Designing a minibinder against a DUF4357 domain

How does a small protein hold on to a surface that mixes oily and charged chemistry? This site, on a DUF4357 domain-containing protein from Alphaproteobacteria, offers an exposed strand edge and a hydrophobic patch, bordered by aspartates, arginines and a glutamine. A binder has to cover the patch while finding partners for the polar groups it takes out of water.

The target sequence: MSENDWFVMRPQKAQAYGRPVGDGFLVRKGSTAMREGSPRVKRDREERDRLVRQGVLVPDTDPDLYRFSRDHLFGSSSVAGGIVKDGNCSGPQSWRRPTDRKTIKEVFR

The starting binder, 83 residues long: MKDELILKAWELVKKLRRETGLPITVSVWEDEKGVGVIFATEPVENIRETVKEVSEDGKTYILVLSEKTKAEVIAALRKALAQ

Predicted structure:
Amino acid sequence: MSENDWFVMRPQKAQAYGRPVGDGFLVRKGSTAMREGSPRVKRDREERDRLVRQGVLVPDTDPDLYRFSRDHLFGSSSVAGGIVKDGNCSGPQSWRRPTDRKTIKEVFR
Amino acid sequence: MKDELILKAWELVKKLRRETGLPITVSVWEDEKGVGVIFATEPVENIRETVKEVSEDGKTYILVLSEKTKAEVIAALRKALAQ
Repeated sequence: MSENDWFVMRPQKAQAYGRPVGDGFLVRKGSTAMREGSPRVKRDREERDRLVRQGVLVPDTDPDLYRFSRDHLFGSSSVAGGIVKDGNCSGPQSWRRPTDRKTIKEVFR
Repeated sequence: MKDELILKAWELVKKLRRETGLPITVSVWEDEKGVGVIFATEPVENIRETVKEVSEDGKTYILVLSEKTKAEVIAALRKALAQ
């Protein structure tokens, strides 16, 4: 099943699916991302806002969320996770495989 | 296959970024017509007016580019695909 090939993050209301591709990280169409995350560290939203302008992220039916309108490749699981949670993210320690709950770091150590 | 296309698209975009110096993004789309990739350099307000389809090696590559950078990126893409 495709769900067994994906790592998952569930920050707050968001739920996102991603997997390594070469040295990059793919986030699956239909994944959601927080529009506004936890209490803030000063953060550069430049990439997130570019993805919204490009139509990669679109408004979700839930007004607290964005939705990925297509599969999208990021340079790292940390960048991807940061966009999903709208906050600082250690991707290798945050994305988890649903079958055994192992993080990316634990799988690829 | 979709996984093979995605990996090829990722390797291509790294090459394109290196050769052009542009912040090219890559996304993948799938519909009833097939699977393809989207390379984008600029925010686009009308994706269909800036898209140039390039069919190489039996795959479809959709380019979402500003007119300003279009020729440079297409040339780099064709060079990369010829290797």

Every structure and binding outcome here is computed, and none is measured. At the start, the binder's first helix lies across target Val21, Leu26 and Leu73, while its first strand pairs with the target backbone at Asp71 and Leu73. Each design is made from, and compared with, the best so far, which we call the parent sequence.

Design 1. We begin with Val28Leu, in the binder's first strand, where valine makes a backbone hydrogen bond with target Asp71. The modelled interaction is essentially unchanged. Leucine keeps that bond and also rests against Asp71, but a backbone bond probably gains little from a longer side chain. The parent sequence keeps valine.

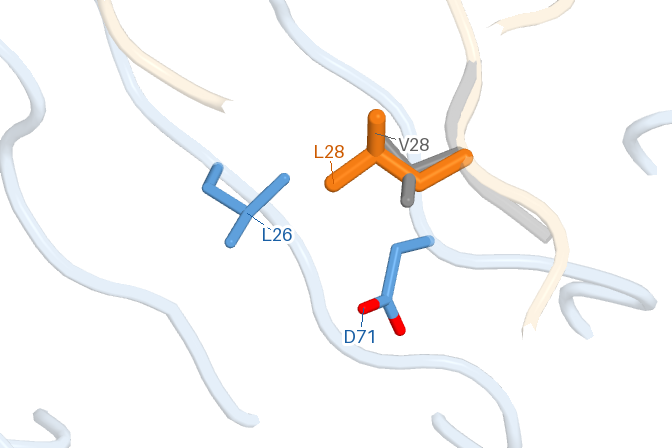
Val28Leu near target Leu26 and Asp71, with the old side chain gray, the new one orange and target residues blue. Here and below, any dashes link polar atoms that lie close in one sampled model; only those that persist from model to model count as bonds in the text.

Design 2. Thr41Asn changes a binder loop residue that has no steady contact with the target. The modelled interaction gets much stronger. Asparagine itself only grazes target Gln54, but elsewhere the backbone of binder Pro23 gains a hydrogen bond to target Arg50. The benefit may be indirect, since asparagine accepts backbone shapes that threonine resists and could let the loop settle differently. This design becomes the parent sequence.

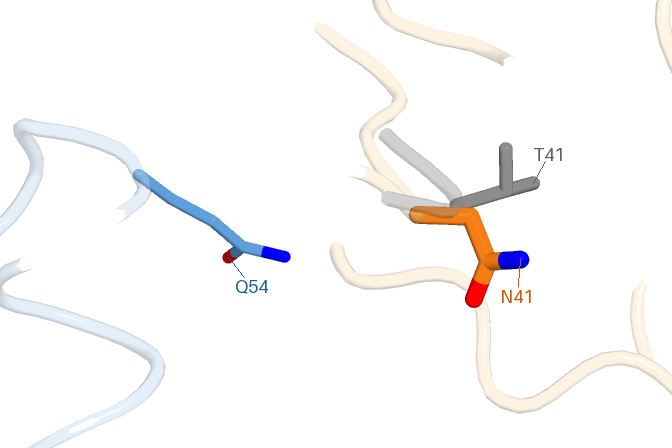
Thr41Asn beside target Gln54.

Design 3. Lys2Arg/Ile6Leu alters the first helix, where lysine forms a salt bridge with target Asp71 and isoleucine nestles against Val21, Leu26 and Leu73. The pair is strongly disfavored by the calculation and is dropped. No reliable bound arrangement emerges, so we have no new contacts to read, and this design cannot tell us which edit matters.

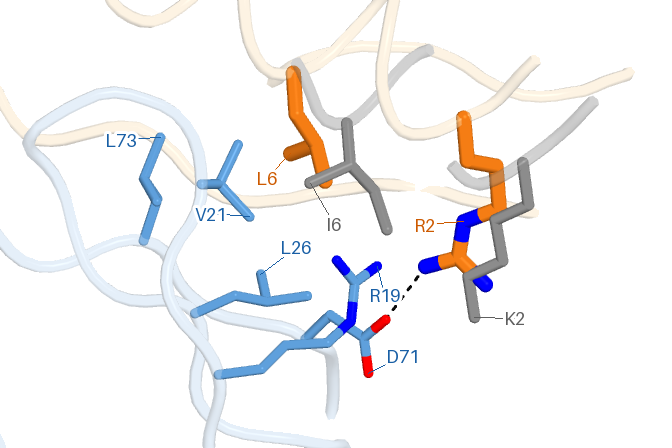
Lys2Arg/Ile6Leu with target Arg19, Val21, Leu26, Asp71 and Leu73.

Design 4. Now take Lys2Arg alone, replacing the lysine that pairs with target Asp71. This is expected to hurt considerably, and lysine stays. Arginine preserves the salt bridge but comes close to target Arg19, another positive charge. Binder Thr25 picks up contact with target His72, while the bond from Pro23 to Arg50 disappears. Repulsion in this particular arrangement may contribute.

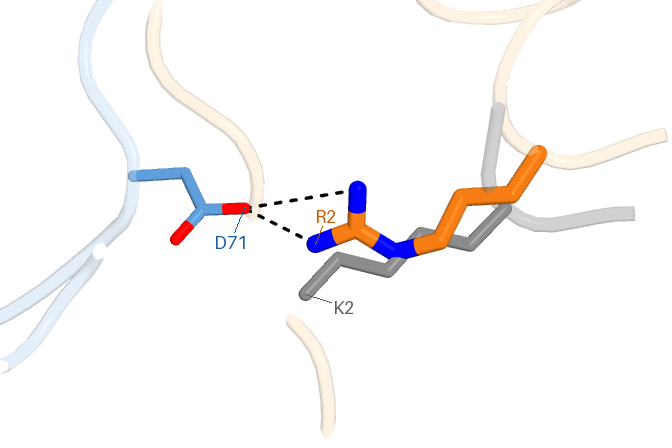
Lys2Arg beside target Asp71.

Design 5. Ile6Leu/Leu7Ile swaps neighboring isomers on the helix. Ile6 touches target Val21, Leu26 and Leu73, and Leu7 touches Val21. The modelled interaction gets far weaker, so neither edit is kept. Leu6 retains only Leu26, while Ile7 reaches Val21 and Gly22. Binder Trp10 loses target Gly24, Pro23 loses its bond, and binder Glu30 approaches the like charge of Asp71. Moving the side-chain branches seems to reseat the helix.

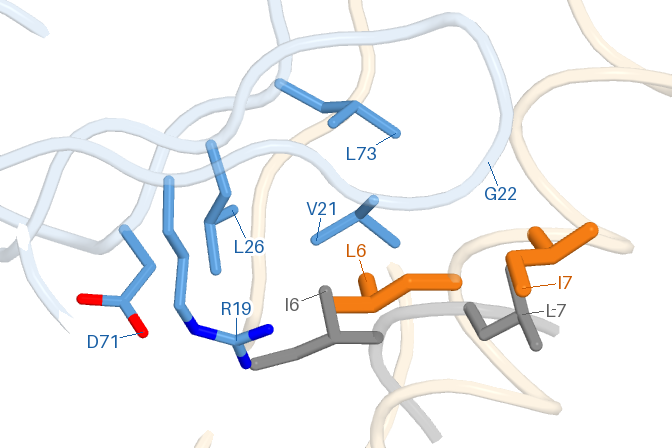
Ile6Leu/Leu7Ile with target Val21, Gly22, Leu26 and Leu73 among the residues drawn.

Design 6. Leu7Ile/Glu67Phe changes the leucine against target Val21 and a glutamate in the fourth strand that makes no lasting target contact. The calculation disfavors this heavily, and the parent sequence stands. Phe67 finds no partner, and Ile7 touches Val21 and Gly22. Binder Trp10 slips off target Gly24 and Phe74, and the Pro23 bond goes. Poorer tryptophan packing is a plausible cost, though either edit could be responsible.

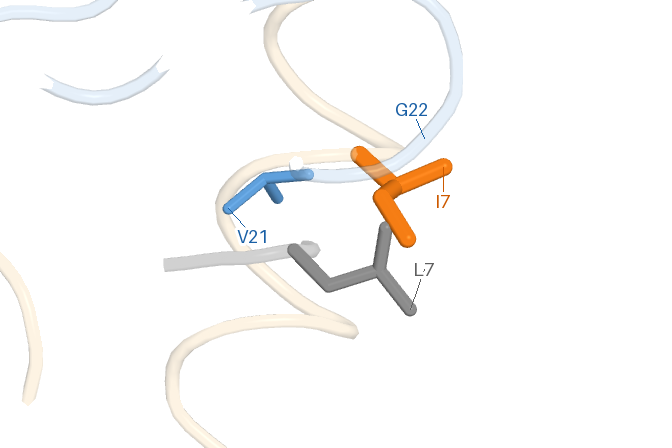
Leu7Ile near target Val21 and Gly22.

Design 7. In Asp3Glu/Val44Asp, the helix aspartate has a salt bridge with target Arg19, while the loop valine bonds backbone to backbone with Arg53 and leans on Gln54. Together the edits are expected to hurt a great deal, and both are discarded. Glu3 keeps the salt bridge, but Asp44 has no steady contact and the Pro23 bond is lost. That casts suspicion on the loop edit, perhaps because aspartate prefers water, without isolating it.

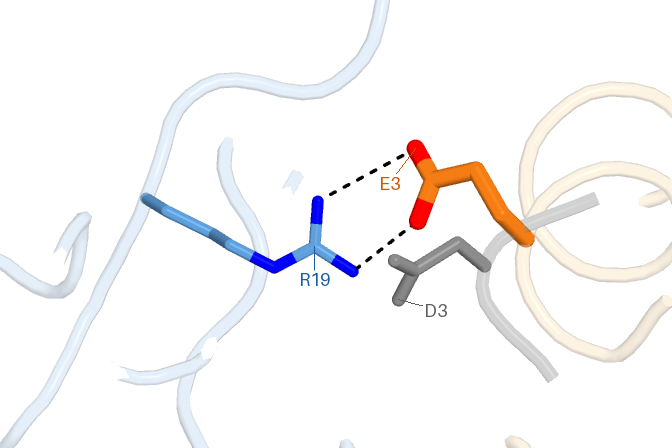
Asp3Glu beside target Arg19.

Design 8. Ile6Leu/Thr50Asn changes the isoleucine on the hydrophobic patch and a loop threonine with no regular target partner. Predicted binding falls sharply, and we keep neither. Yet Leu6 still touches target Val21, Leu26 and Leu73, and Asn50 remains unengaged. Apart from the missing Pro23 bond, the contacts offer little explanation.

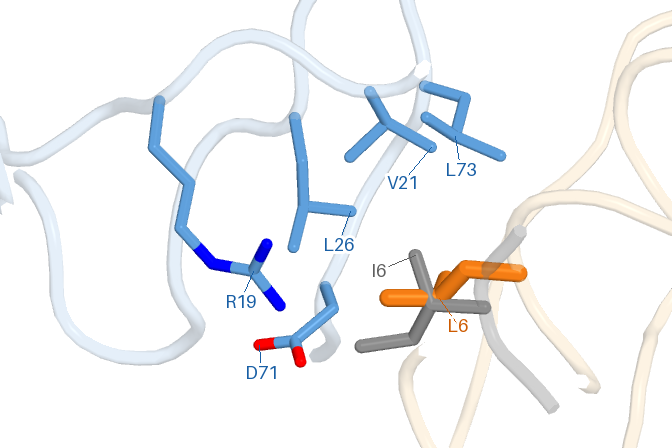
Ile6Leu with target Arg19, Val21, Leu26, Asp71 and Leu73.

Design 9. Here is Leu7Ile by itself, at the helix position resting on target Val21. The modelled interaction gets much weaker, so leucine remains. Isoleucine touches both Val21 and Gly22, and binder Asp3 moves against Val21, while the Pro23 bond is lost. Isoleucine branches right next to the backbone, which may shift the helix, so touching more of the target need not mean fitting it better.

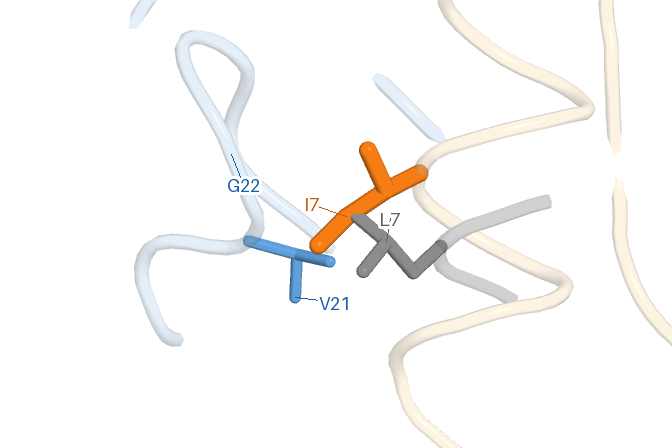
Leu7Ile near target Val21 and Gly22.

Design 10. Glu30Tyr/Pro43Tyr replaces a strand glutamate that brushes target Lys29 and a loop proline in light contact with Arg53 and Gln54. The calculation comes down firmly against the pair, which is set aside. Tyr30 lies against target Asp71 and hydrogen-bonds to it, but Tyr43 finds no steady partner. Binder Ile6 loses Leu26, and Pro23 loses its bond. Removing proline's rigidity may outweigh the new contact, although the edits are not separated.

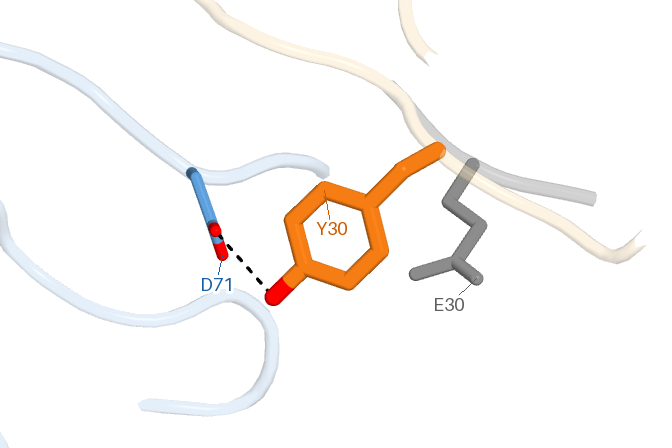
Glu30Tyr beside target Asp71.

Design 11. Leu7Phe/Ser27Asn changes the leucine on target Val21 and a strand serine that hydrogen-bonds to Arg70 and His72. This is expected to hurt severely, and the parent sequence is retained. The prediction gives no trustworthy placement for the binder. Both replacements are larger, so crowding at either position is possible.

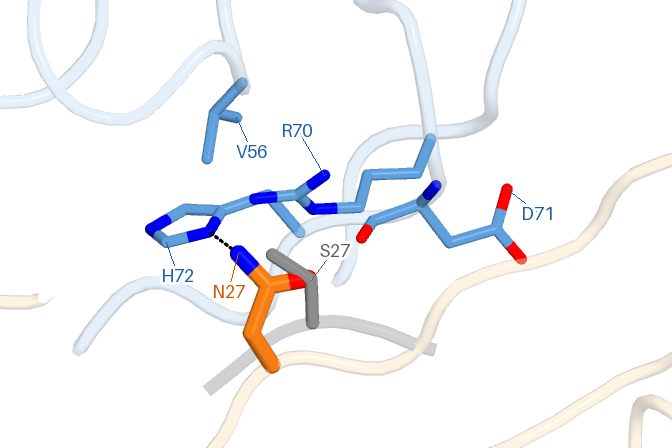
Ser27Asn with target Val56, Arg70, Asp71 and His72.

Design 12. Ile6Leu now comes alone, replacing the isoleucine against target Val21, Leu26 and Leu73. It is strongly disfavored by the calculation and is not kept. Leucine loses Leu73, and the Pro23 bond goes too. Since leucine keeps Leu73 in design 8, which also fares poorly, the likely issue is its overall fit to the patch more than any particular contact.

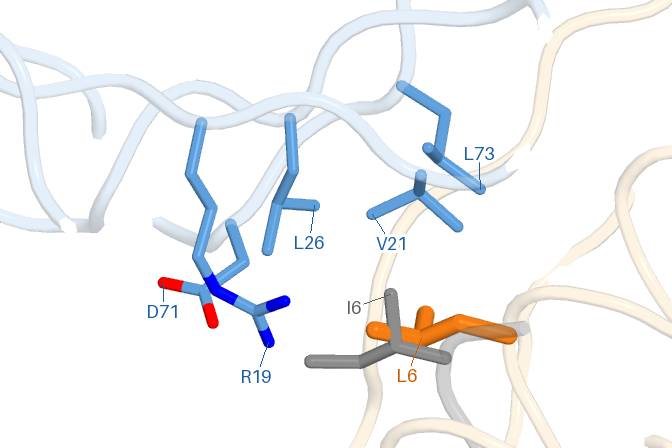
Ile6Leu with target Arg19, Val21, Leu26, Asp71 and Leu73.

Design 13. Lys14Phe replaces the helix lysine that forms a salt bridge with target Asp23. Predicted binding becomes far weaker, and lysine stays. No dependable complex is found. An aromatic ring cannot balance the aspartate's charge, and with binder Glu11 also near Asp23, the edit probably leaves a repulsion uncompensated.

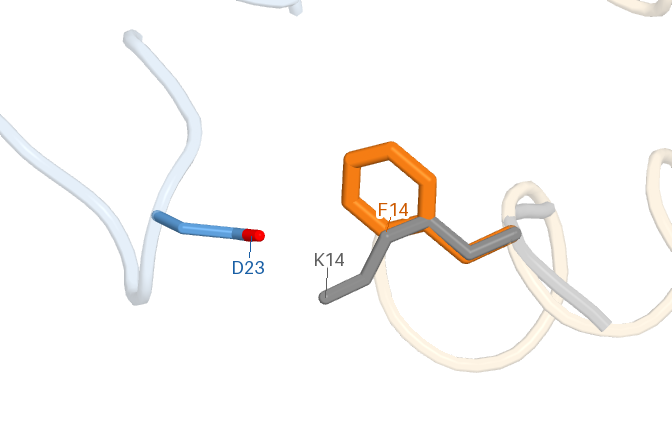
Lys14Phe near target Asp23, with the variant laid onto the parent sequence's pose.

Design 14. Lys2Arg/Lys8Leu changes the lysine paired with target Asp71 and another helix lysine that has no steady target contact. The combination is favored by the calculation and becomes the parent sequence. Arg2 bridges to Asp71, this time without crowding Arg19, and Leu8 stays off the target. The backbones of binder Ala40 and Glu42 gain hydrogen bonds to target Gln54, and Thr25 meets His72, although the Pro23 bond and Ser27's bond to His72 are lost. Comparison with design 4 shows that Lys8Leu makes the difference when Arg2 is present. It may steady the helix, but the contacts do not reveal how.

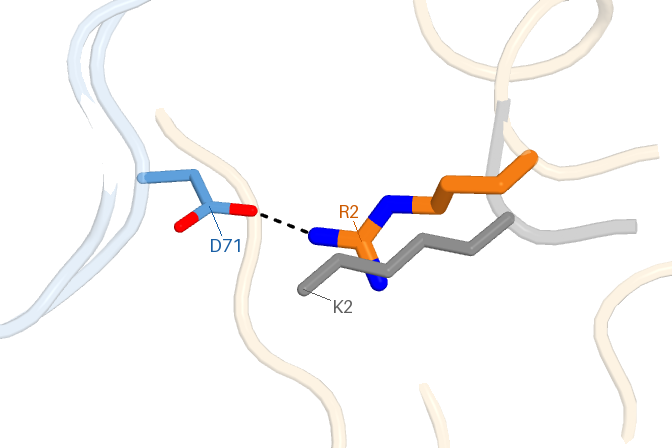
Lys2Arg beside target Asp71.

Design 15. Leu7Met/Pro43Glu replaces the leucine on target Val21 and the loop proline, which now rests on Arg53. The modelled interaction gets weaker, and neither edit carries forward. Met7 touches Val21 and Gly22, and Glu43 lies against Gln54. Binder Ser27 trades its hydrogen bond to Arg70 for one to His72, and the salt bridges from Arg2 to target Asp71 and from Glu42 to target Arg53 break. More flexible residues may hold these regions less precisely.

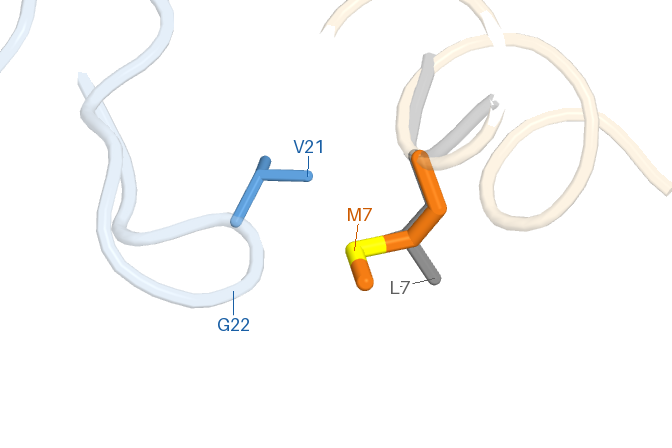
Leu7Met near target Val21 and Gly22.

Design 16. Val26Glu sits in the pairing strand, where valine's backbone bonds to target His72 and Leu73 and its side chain presses on Leu73. The edit is expected to hurt greatly and is dropped. No convincing bound structure results. Burying a carboxylate against leucine is probably costly, and glutamate is also a poorer strand former than valine.

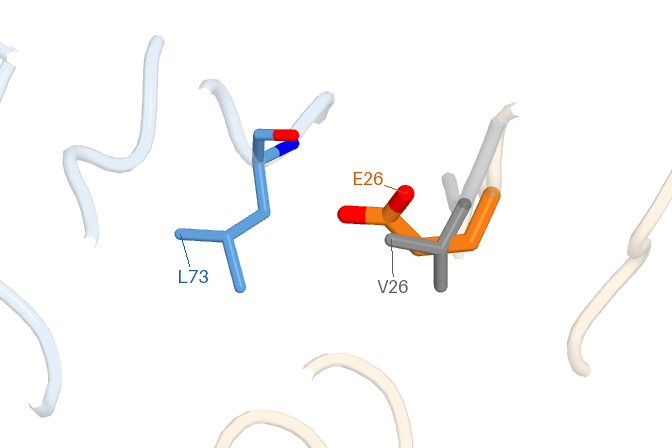
Val26Glu beside target Leu73.

The best overall is design 14, carrying Lys2Arg/Lys8Leu/Thr41Asn. Its interface is confidently predicted, and its modelled interaction is much stronger than that of the starting binder.

The final sequence: MRDELILLAWELVKKLRRETGLPITVSVWEDEKGVGVIFANEPVENIRETVKEVSEDGKTYILVLSEKTKAEVIAALRKALAQ

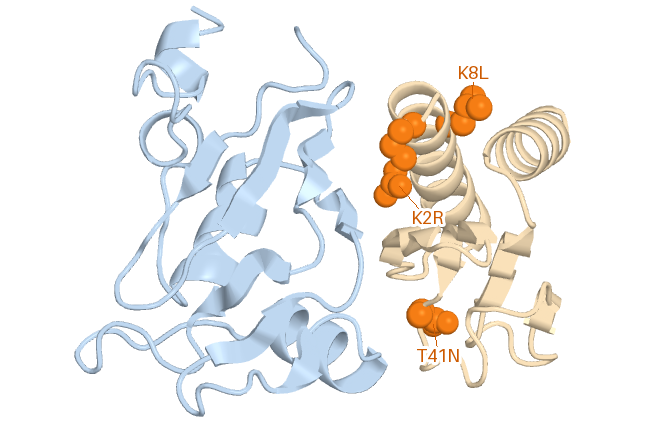
The final complex, with the target pale blue, the binder pale orange and side chains that differ from the start as orange spheres.

So what does this target want? The predictions favor a closely fitted hydrophobic core: binder Ile6 on target Val21, Leu26 and Leu73, Leu7 on Val21, and Val26 on Leu73. Trp10, never edited, covers target Gly24, Leu73, Phe74 and Gly75. Alongside, binder Val26 and Val28 pair with the target backbone, and a small polar Ser27 meets Arg70.

Around that core, the favored design has complementary charges: positive at binder positions 2 and 14 for target Asp71 and Asp23, and negative at 3 and 42 for Arg19 and Arg53. The calculation prefers asparagine at 41, in the loop facing target Gln54, and favors arginine at 2 only in company with Leu8. It argues against isomer swaps at 6 or 7, a charge at 26 and an aromatic ring in place of Lys14, and, less certainly, against replacing Ser27, Pro43 or Val44.